The target is a bacterial DUF4242 domain-containing protein.

Target sequence: MPRYLIERTFPDGLNLPMNDIGATALGGIIMRNAEKGVTWVQSFVSPDKSKSFCIYDSPSPEAIRSTAQKNSLPVDKITEVRVLDPYFYR

Starting nanobody, numbered sequentially: QVQLVESGGGLVQAGDSLRVSCAGSGFGSGPLVMGWFRQAPGKEREFVASIARNGSTEYADSVRGRFTISRDNAESMMYLQMNSLKPEDTAVYYCAAFATPGHGSFLVNFEMYWGQGTQVTVSS

Modelled complex:
């Protein structure tokens, strides 16, 4: 499964509280993604919450754009990537 | 390893009710979200219903008001109560879970796990 880095900008800041409200919103995103074979791996968020850098496994960039639209999430750029991890060098 | 096993599918008449179950095992921590998808012949797999760890639910518009999803976290069970069934509900029903496996804590990513499916057939 190809892996992608998705860059996103949130002009009003990413609002995803670490509580039940945020967990419910994430659950919906996860399942809408799964309908198109898109799997969330991990995300990194800037300290001011204006940008995110999300790692997804997906069959295509088009599936990522389709699910982002359904989830009302911005997409600035999609880049195919591979993992490089210190663990691989042990 | 993680396993999801569906049961309770069958042949029913339009207007009938049916309850399908999903037994999960092998999770590290309980799944963040579980759900049901279905696939009719010649169609893509489509979302039916989901339930988050906190009990929050979502439903596809086509089943809202007729289907009820529930979850027993202690027993790693998920259920879908399907009422007022229609011929267009005919499909293989798959349970799915977004979770980590129960072995080792090292570099474990969340993944989407799928069951084998259970056939639901609704005749008119």
């Amino acid at each position: 499964m190809p892996r992608y880095l998705i860059e996103r900008t949130f002009p009003d800041g990413l609002n995803l509280p670490m509580n039940d409200i945020g967990a419910t919103a994430l659950g919906g995103i996860i399942m809408r993604n799964a309908e198109k074979g898109v799997t969330w791996v991990q995300s990194f968020v800037s300290p001011d919450k204006s940008k995110s850098f999300c790692i997804y496994d997906s069959p295509s960039p088009e599936a990522i754009r389709s699910t982002a639209q359904k989830n009302s999430l911005p997409v600035d750029k999609i880049t195919e990537v591979r993992v490089l991890d210190p663990y691989f060098y042990r | 390893q993680v396993q999801l096993v569906e049961s309770g599918g069958g042949l029913v008449q339009a207007g009938d009710s049916l309850r399908v179950s999903c037994a999960g095992s092998g999770f590290g921590s309980g799944p963040l979200v579980m759900g049901w998808f279905r696939q009719a012949p010649g169609k893509e797999r489509e979302f039916v219903a989901s339930i988050a760890r906190n009990g929050s639910t979502e439903y596809a518009d086509s089943v809202r008001g007729r289907f009820t999803i529930s979850r027993d976290n202690a027993e790693s069970m998920m259920y879908l109560q399907m009422n007022s069934l229609k011929p267009e509900d005919t499909a293989v029903y798959y349970c799915a879970a977004f979770a980590t496996p129960g072995h080792g804590s090292f570099l474990v990513n969340f993944e989407m796990y799928w069951g084998q499916g259970t056939q639901v057939t609704v005749s008119s």

All structures and effects described here come from computer modelling, not from measurement.

## Positions 33, 50 and 98

A variant of the nanobody has tyrosine in place of Val33, leucine in place of Ser50 and methionine in place of Phe98. All three originals rest on a target helix: Val33 on Gly27, Ile30 and Met31, Ser50 on Met31, and Phe98 on Ile30 and the strand residue Trp40. Would dropping this variant mean missing a better binder?

No, predicted binding falls sharply, and no reliable pose emerges. Larger side chains at 33 and 50 may crowd the helix. The baseline, meaning the best design so far, remains the starting nanobody until a variant beats it.

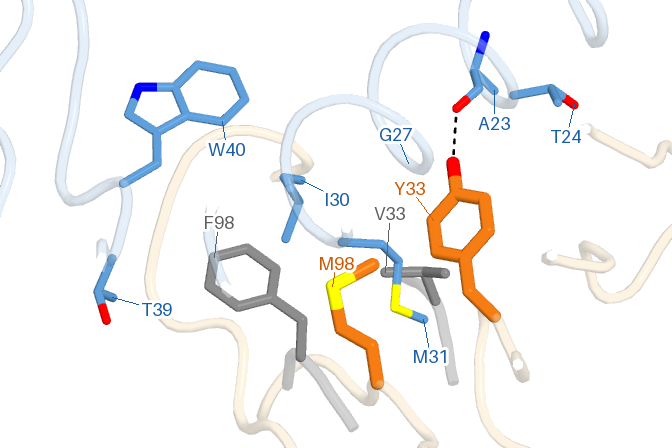
Tyr33 and Met98 near target Gly27, Ile30, Met31 and Trp40, with old side chains gray, new ones orange and target residues blue. These views use one predicted model apiece and draw its polar contacts as dashes; a bond that most other predictions lack is treated as absent in the text.

## Positions 35, 54 and 106

Aspartate replaces both Gly35, which grazes target Met31, and Asn54, which hydrogen-bonds to the backbone of target Asp20. Threonine replaces Phe106, which has no steady contact. How does this variant compare with the baseline?

It is predicted to bind far more weakly and cannot be placed confidently. Plausibly, one new charge sits badly beside greasy Met31 and the other repels Asp20.

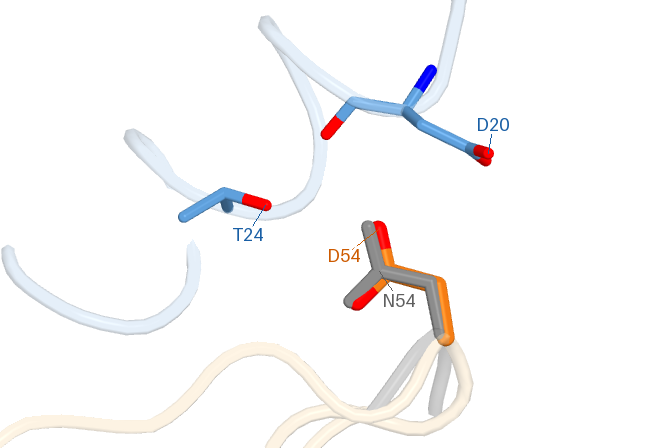
Asp54 near target Asp20 and Thr24, with the variant overlaid on the baseline pose.

## Positions 35, 58 and 98

Here proline stands in place of Gly35, valine in place of Glu58 and glutamine in place of Phe98. On the target, the originals respectively brush Met31, form a salt bridge with Arg32, and lie against Ile30 and Trp40. What is the effect?

The variant probably falls far below the baseline, and its pose is uncertain. Valine cannot pair with arginine, glutamine is polar, and proline may distort the nanobody's strand, so any could be responsible.

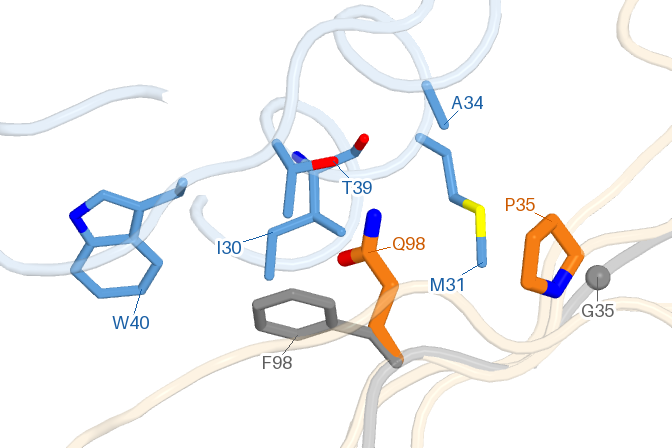
Gln98 and Pro35 near target Ile30, Met31 and Trp40, overlaid on the baseline pose.

## Positions 28, 106 and 109

Threonine replaces Gly28 and tyrosine replaces Phe106, neither a steady contact. Glycine replaces Asn109, which skims target Arg3 and Val41. Might binding be poorer?

No, it should be similar, and the baseline stays. None of the new residues holds a contact, which suggests that these positions are peripheral.

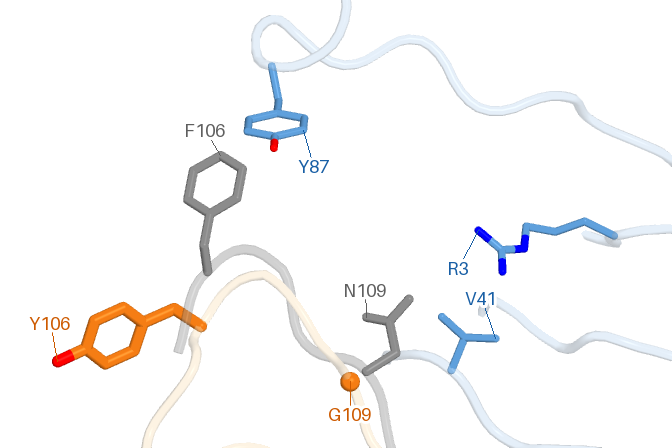
Gly109 and Tyr106 with target Arg3, Val41 and Tyr87.

## Positions 50, 56 and 106

This variant has leucine in place of Ser50, beside target Met31, and isoleucine in place of Ser56, which hydrogen-bonds to target Thr24. Tyrosine again replaces the unengaged Phe106. Does binding go down?

Yes, predicted binding declines. Leu50 still meets Met31, and Ile56 lies against target Asp20 and Thr24, but the bond to Thr24 is gone and binder Asn54 loses its hold on Asp20. The added bulk may displace this loop, CDR2.

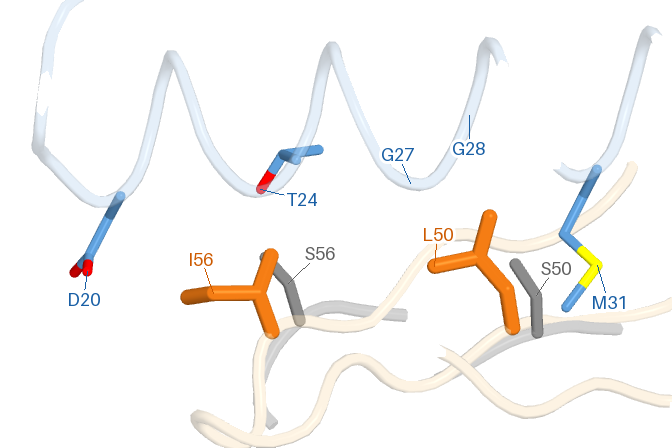
Ile56 and Leu50 near target Asp20, Thr24 and Met31.

## Positions 96, 98 and 110

Glycine replaces Ala96, leucine replaces Phe98 and isoleucine replaces Phe110. Phe98 sits on target Ile30 and Trp40, while Ala96 only grazes target Met31, and Phe110 target Thr39 and Trp40. Would discarding this variant lose a better binder?

No, computed binding is far worse, with no dependable pose. Removing aromatic rings from CDR3 probably leaves the surface around Trp40 poorly covered.

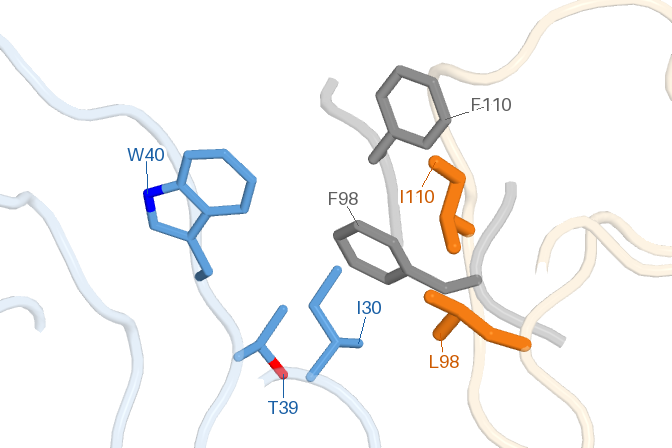
Leu98 and Ile110 near target Ile30, Thr39 and Trp40.

## Positions 56, 96 and 98

Consider lysine in place of Ser56, threonine in place of Ala96 and isoleucine in place of Phe98. These originals respectively bond to target Thr24, brush Met31, and rest on Ile30 and Trp40. How does the variant bind?

It is predicted to bind more weakly than the baseline, in a shifted pose. Lys56 finds no steady partner, Thr96 still brushes Met31, and Ile98 meets target Gly27, Ile30 and Met31 but not Trp40. Binder Glu44 also loses its salt bridge with target Lys36. A ring at 98 may help keep the nanobody in register.

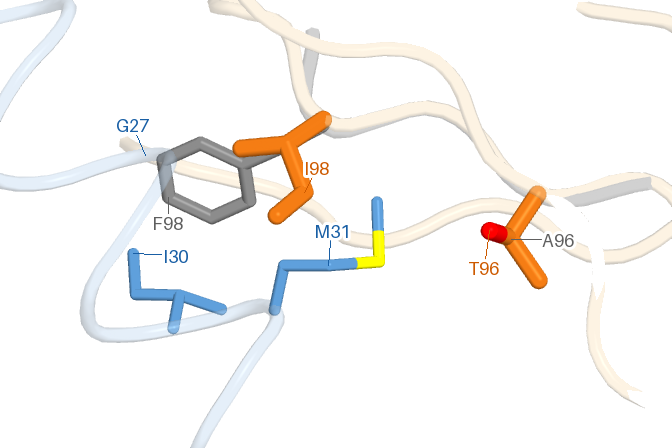
Ile98 and Thr96 near target Gly27, Ile30 and Met31, with the old binder overlaid on the new pose.

## Positions 33, 54 and 98

Isoleucine replaces Val33, which covers target Gly27, Ile30 and Met31. Phenylalanine replaces Asn54, the partner of target Asp20, and tryptophan replaces Phe98, next to target Ile30 and Trp40. How does this affect the binder?

It probably underperforms the baseline. Trp98 keeps the old contacts and adds target Thr39, but Ile33 loses Ile30, Phe54 cannot keep the hydrogen bond, and binder Met112 leaves target Ala34. Larger side chains apparently do not ensure a closer fit.

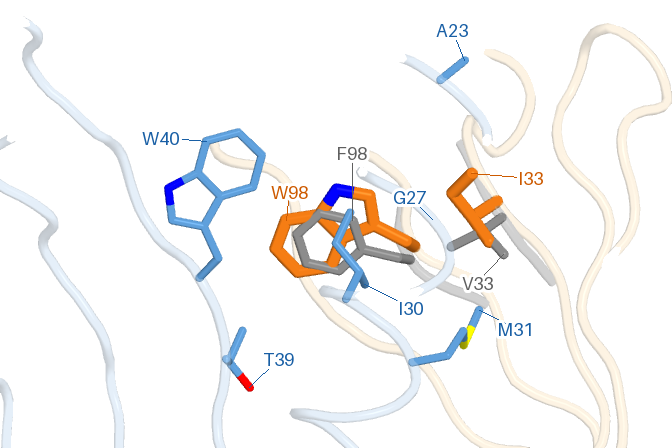
Ile33 and Trp98 near target Gly27, Ile30, Met31, Thr39 and Trp40.

## Positions 52, 54 and 98

This variant has isoleucine in place of Ala52, which has no steady contact, serine in place of Asn54, bonded to target Asp20, and tyrosine in place of Phe98, against target Ile30 and Trp40. Should poorer binding be expected?

No, it should bind better, and all three substitutions enter the baseline. Ile52 settles on target Ala23 and Thr24, Ser54 hydrogen-bonds to Asp20, and Tyr98 keeps its packing while bonding to the backbone of Trp40. Binder Ser56 loses its bond to Thr24. Filling space beside the helix is a plausible benefit, though no substitution is tested alone.

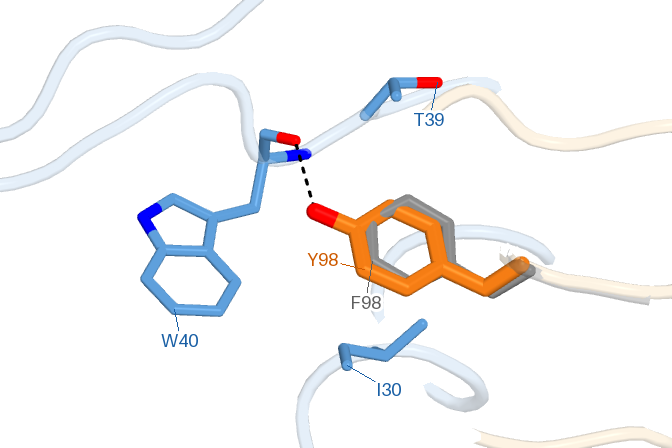
Tyr98 beside target Ile30, Thr39 and Trp40.

## Positions 34, 50 and 107

Alanine replaces Met34, which skims target Met31, and tyrosine replaces Ser50, which rests on it. Phenylalanine replaces Leu107, which has no steady partner. Does binding weaken?

No, predicted binding stays about level, so the baseline is kept. Tyr50 lies over target Gly27, Gly28 and Met31 and bonds to the backbone of Thr24 and Gly28. Phe107 reaches target Asp85, and binder Ser56 bonds to target Asp20. Glu58, however, loses its salt bridge with target Arg32, which may cancel these gains.

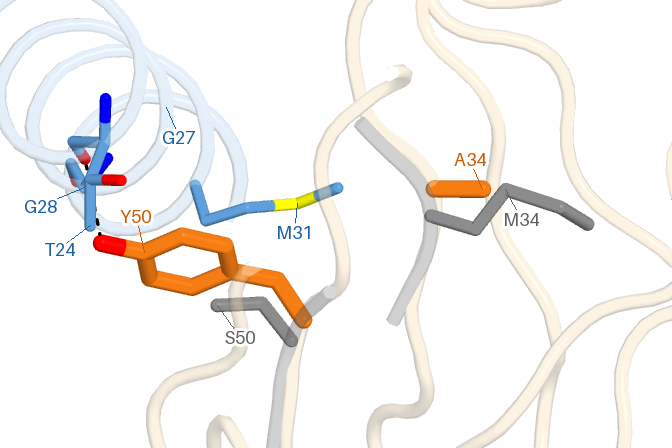
Tyr50 and Ala34 near target Thr24, Gly27, Gly28 and Met31.

## Positions 52, 56 and 98

Histidine replaces Ile52, on target Ala23 and Thr24, and asparagine replaces Ser56, also on Thr24. Isoleucine replaces Tyr98, which engages target Ile30 and Trp40. Would setting this variant aside cost a better binder?

No, modelled binding drops steeply and the pose is unresolved. Losing both the nonpolar side chain at 52 and the ring at 98 probably loosens separate parts of the interface.

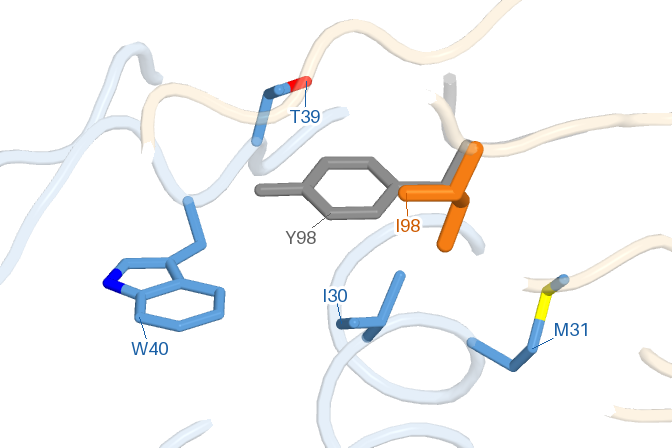
Ile98 near target Ile30, Met31 and Trp40, overlaid on the baseline pose.

## Positions 56, 107 and 109

Take alanine in place of Ser56, against target Thr24, tyrosine in place of the unengaged Leu107, and arginine in place of Asn109, against target Val41. How does binding compare?

It is predicted to be about the same, and the baseline stands. Ala56 keeps the Thr24 contact without a hydroxyl, and Tyr107 only brushes target Asp85 and Tyr87. Arg109 forms a salt bridge with target Asp57 but approaches target Arg3, so attraction and repulsion may balance.

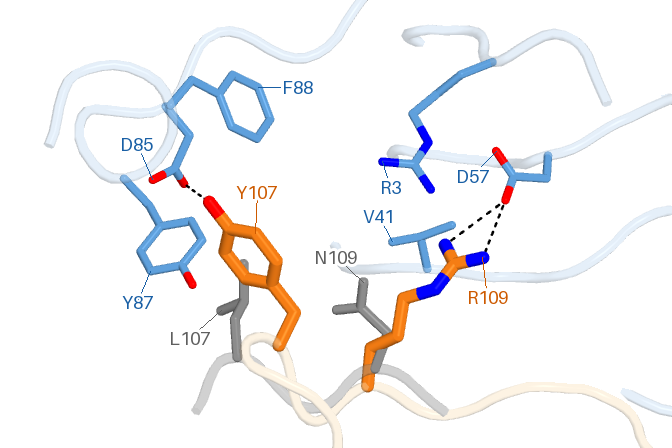
Arg109 and Tyr107 near target Arg3, Asp57, Asp85 and Tyr87.

## Positions 35, 50 and 111

Tyrosine replaces Gly35, arginine replaces Ser50 and glycine replaces Glu111. Ser50 rests on target Met31, Gly35 grazes it, and Glu111 grazes target Thr39. What does this do to the binder?

It probably performs far worse than the baseline. Tyr35 covers target Gly27, Ile30 and Met31 and bonds to the backbone of Gly27, while Arg50 trades Met31 for Gly27. Binder Val33 loses Ile30 and Met31, and binder Phe37 loses target Ala34. The large newcomers seem to wedge the helix away from its existing partners.

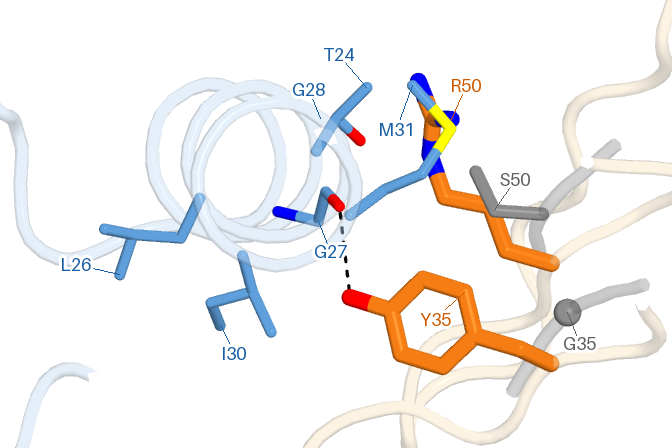
Tyr35 and Arg50 near target Gly27, Ile30 and Met31.

## Positions 56, 58 and 98

Threonine replaces Ser56, beside target Thr24, and aspartate replaces Glu58, paired with target Arg32. Serine replaces Tyr98, which lies on target Ile30 and Trp40 and bonds to the latter's backbone. Might this variant bind more poorly?

Yes, much poorer binding is expected. Asp58 preserves the salt bridge and Thr56 makes only glancing contact, while Ser98 keeps Ile30 but loses Trp40. Binder Phe110 now leans on Trp40, apparently without making up for the missing ring.

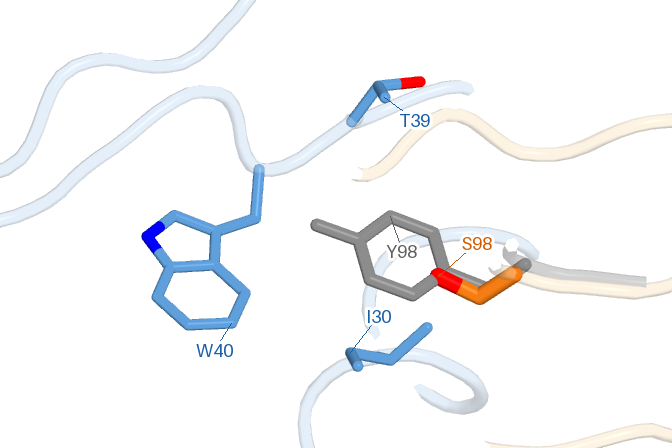
Ser98 near target Ile30, Thr39 and Trp40.

## Positions 56, 98 and 107

This variant has glycine in place of Ser56, on target Thr24, and serine in place of Leu107, which has no steady contact. Phenylalanine stands in place of Tyr98, which rests on target Ile30 and Trp40 and donates a hydrogen bond. Does binding go down?

No, predicted binding goes up, and this variant becomes the baseline. Phe98 keeps both packing partners, so the tyrosine's bond looks dispensable. Gly56 only skims Thr24, and Ser107 stays unengaged. The contacts do not explain the gain.

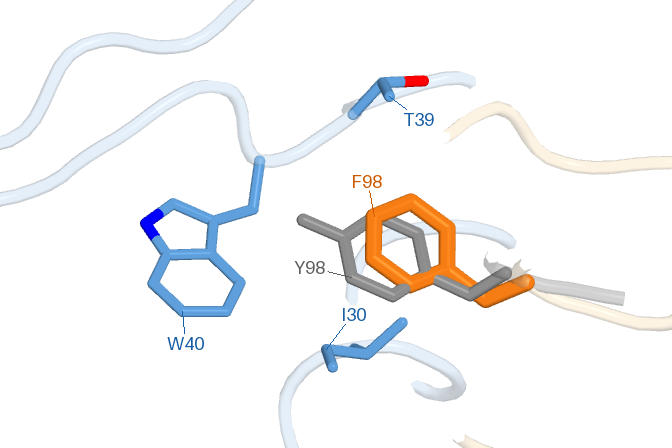
Phe98 beside target Ile30, Thr39 and Trp40.

## Positions 33, 110 and 112

Methionine replaces Val33, threonine replaces Phe110 and glycine replaces Met112. On the target, the originals respectively cover Gly27, Ile30 and Met31, brush Thr39, and rest on Met31 and Ala34. Would dropping this variant mean missing a better binder?

No, predicted binding is far weaker, with no trustworthy pose. Methionine may overfill position 33, while glycine strips away nonpolar cover on Met31.

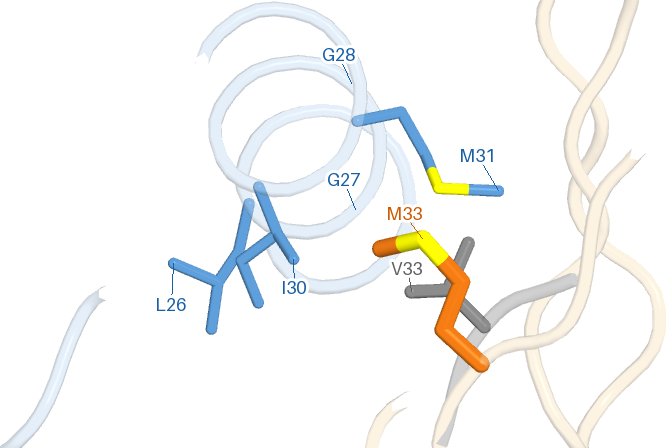
Met33 near target Gly27, Ile30 and Met31.

## Positions 50, 52 and 110

Consider alanine in place of Ser50, on target Met31, arginine in place of Ile52, on target Ala23 and Thr24, and tyrosine in place of Phe110, which grazes target Thr39. How does the variant bind?

It is predicted to bind much more weakly than the baseline. Ala50 keeps Met31 and Tyr110 stays marginal. Arg52 retains the old packing and bonds to the backbone of Ala23, but binder Ser54 loses its bond to target Asp20. A long, charged side chain may unsettle CDR2, though the contacts hardly account for so large a fall.

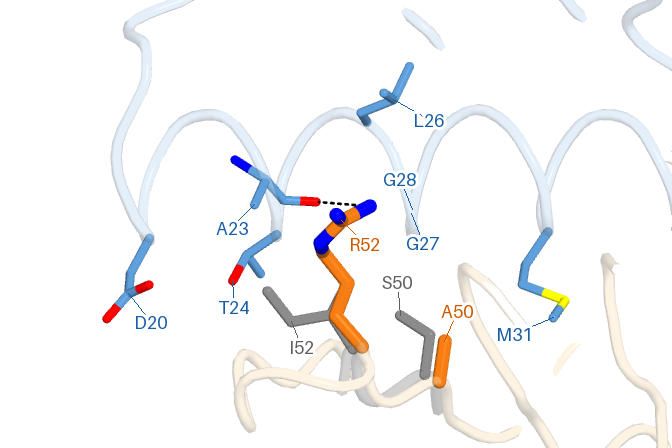
Arg52 and Ala50 near target Asp20, Ala23, Thr24 and Met31.

## Positions 32, 57 and 58

Tyrosine replaces Leu32, which skims target Ile30, and leucine replaces Thr57, which skims target Thr24. Serine replaces Glu58, the salt-bridge partner of target Arg32. What is the effect?

The variant probably underperforms the baseline. Tyr32 lies on target Ala23, Leu26 and Ile30 and bonds to the backbone of Ala23, while Leu57 remains marginal. Ser58 only brushes Arg32, and the lost charge pair may outweigh the new packing.

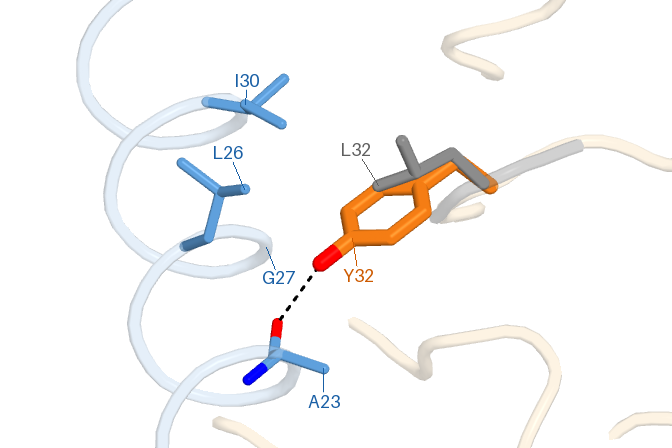
Tyr32 near target Ala23, Leu26 and Ile30.

## What the predictions favor

The best design carries Ile52, Ser54, Gly56 and Ser107, with Phe98 restored. It has a confident pose and is predicted to bind far better than the starting nanobody.

Final sequence: QVQLVESGGGLVQAGDSLRVSCAGSGFGSGPLVMGWFRQAPGKEREFVASIIRSGGTEYADSVRGRFTISRDNAESMMYLQMNSLKPEDTAVYYCAAFATPGHGSFSVNFEMYWGQGTQVTVSS

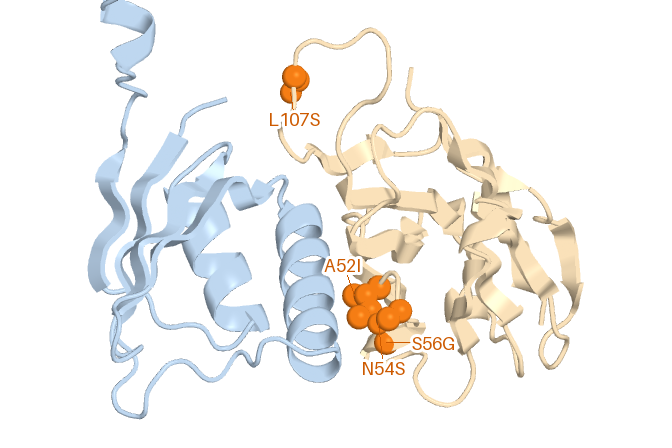
The final complex, with the target pale blue, the binder pale orange and side chains that differ from the start as orange spheres.

Because substitutions come in groups, each preference is an inference. The predictions favor close, largely nonpolar cover of the target helix around Ile30, Met31 and Ala34, supplied by binder Val33, Phe37, Phe47, Ser50, Met112 and Trp114. Position 98 does best with phenylalanine or tyrosine spanning target Ile30 and Trp40. In CDR2, they favor isoleucine at 52 against target Ala23 and Thr24, a small hydrogen-bond donor at 54 for target Asp20, and a tiny residue at 56. Binder Glu44 and Glu58 suit the positive charges of target Lys36 and Arg32.

The changes to avoid are enlarging Val33 or Gly35, removing the ring at 98, and putting charge at 50, 52 or 54. Extra contacts, even hydrogen bonds, tend to bring no predicted gain when they displace existing ones.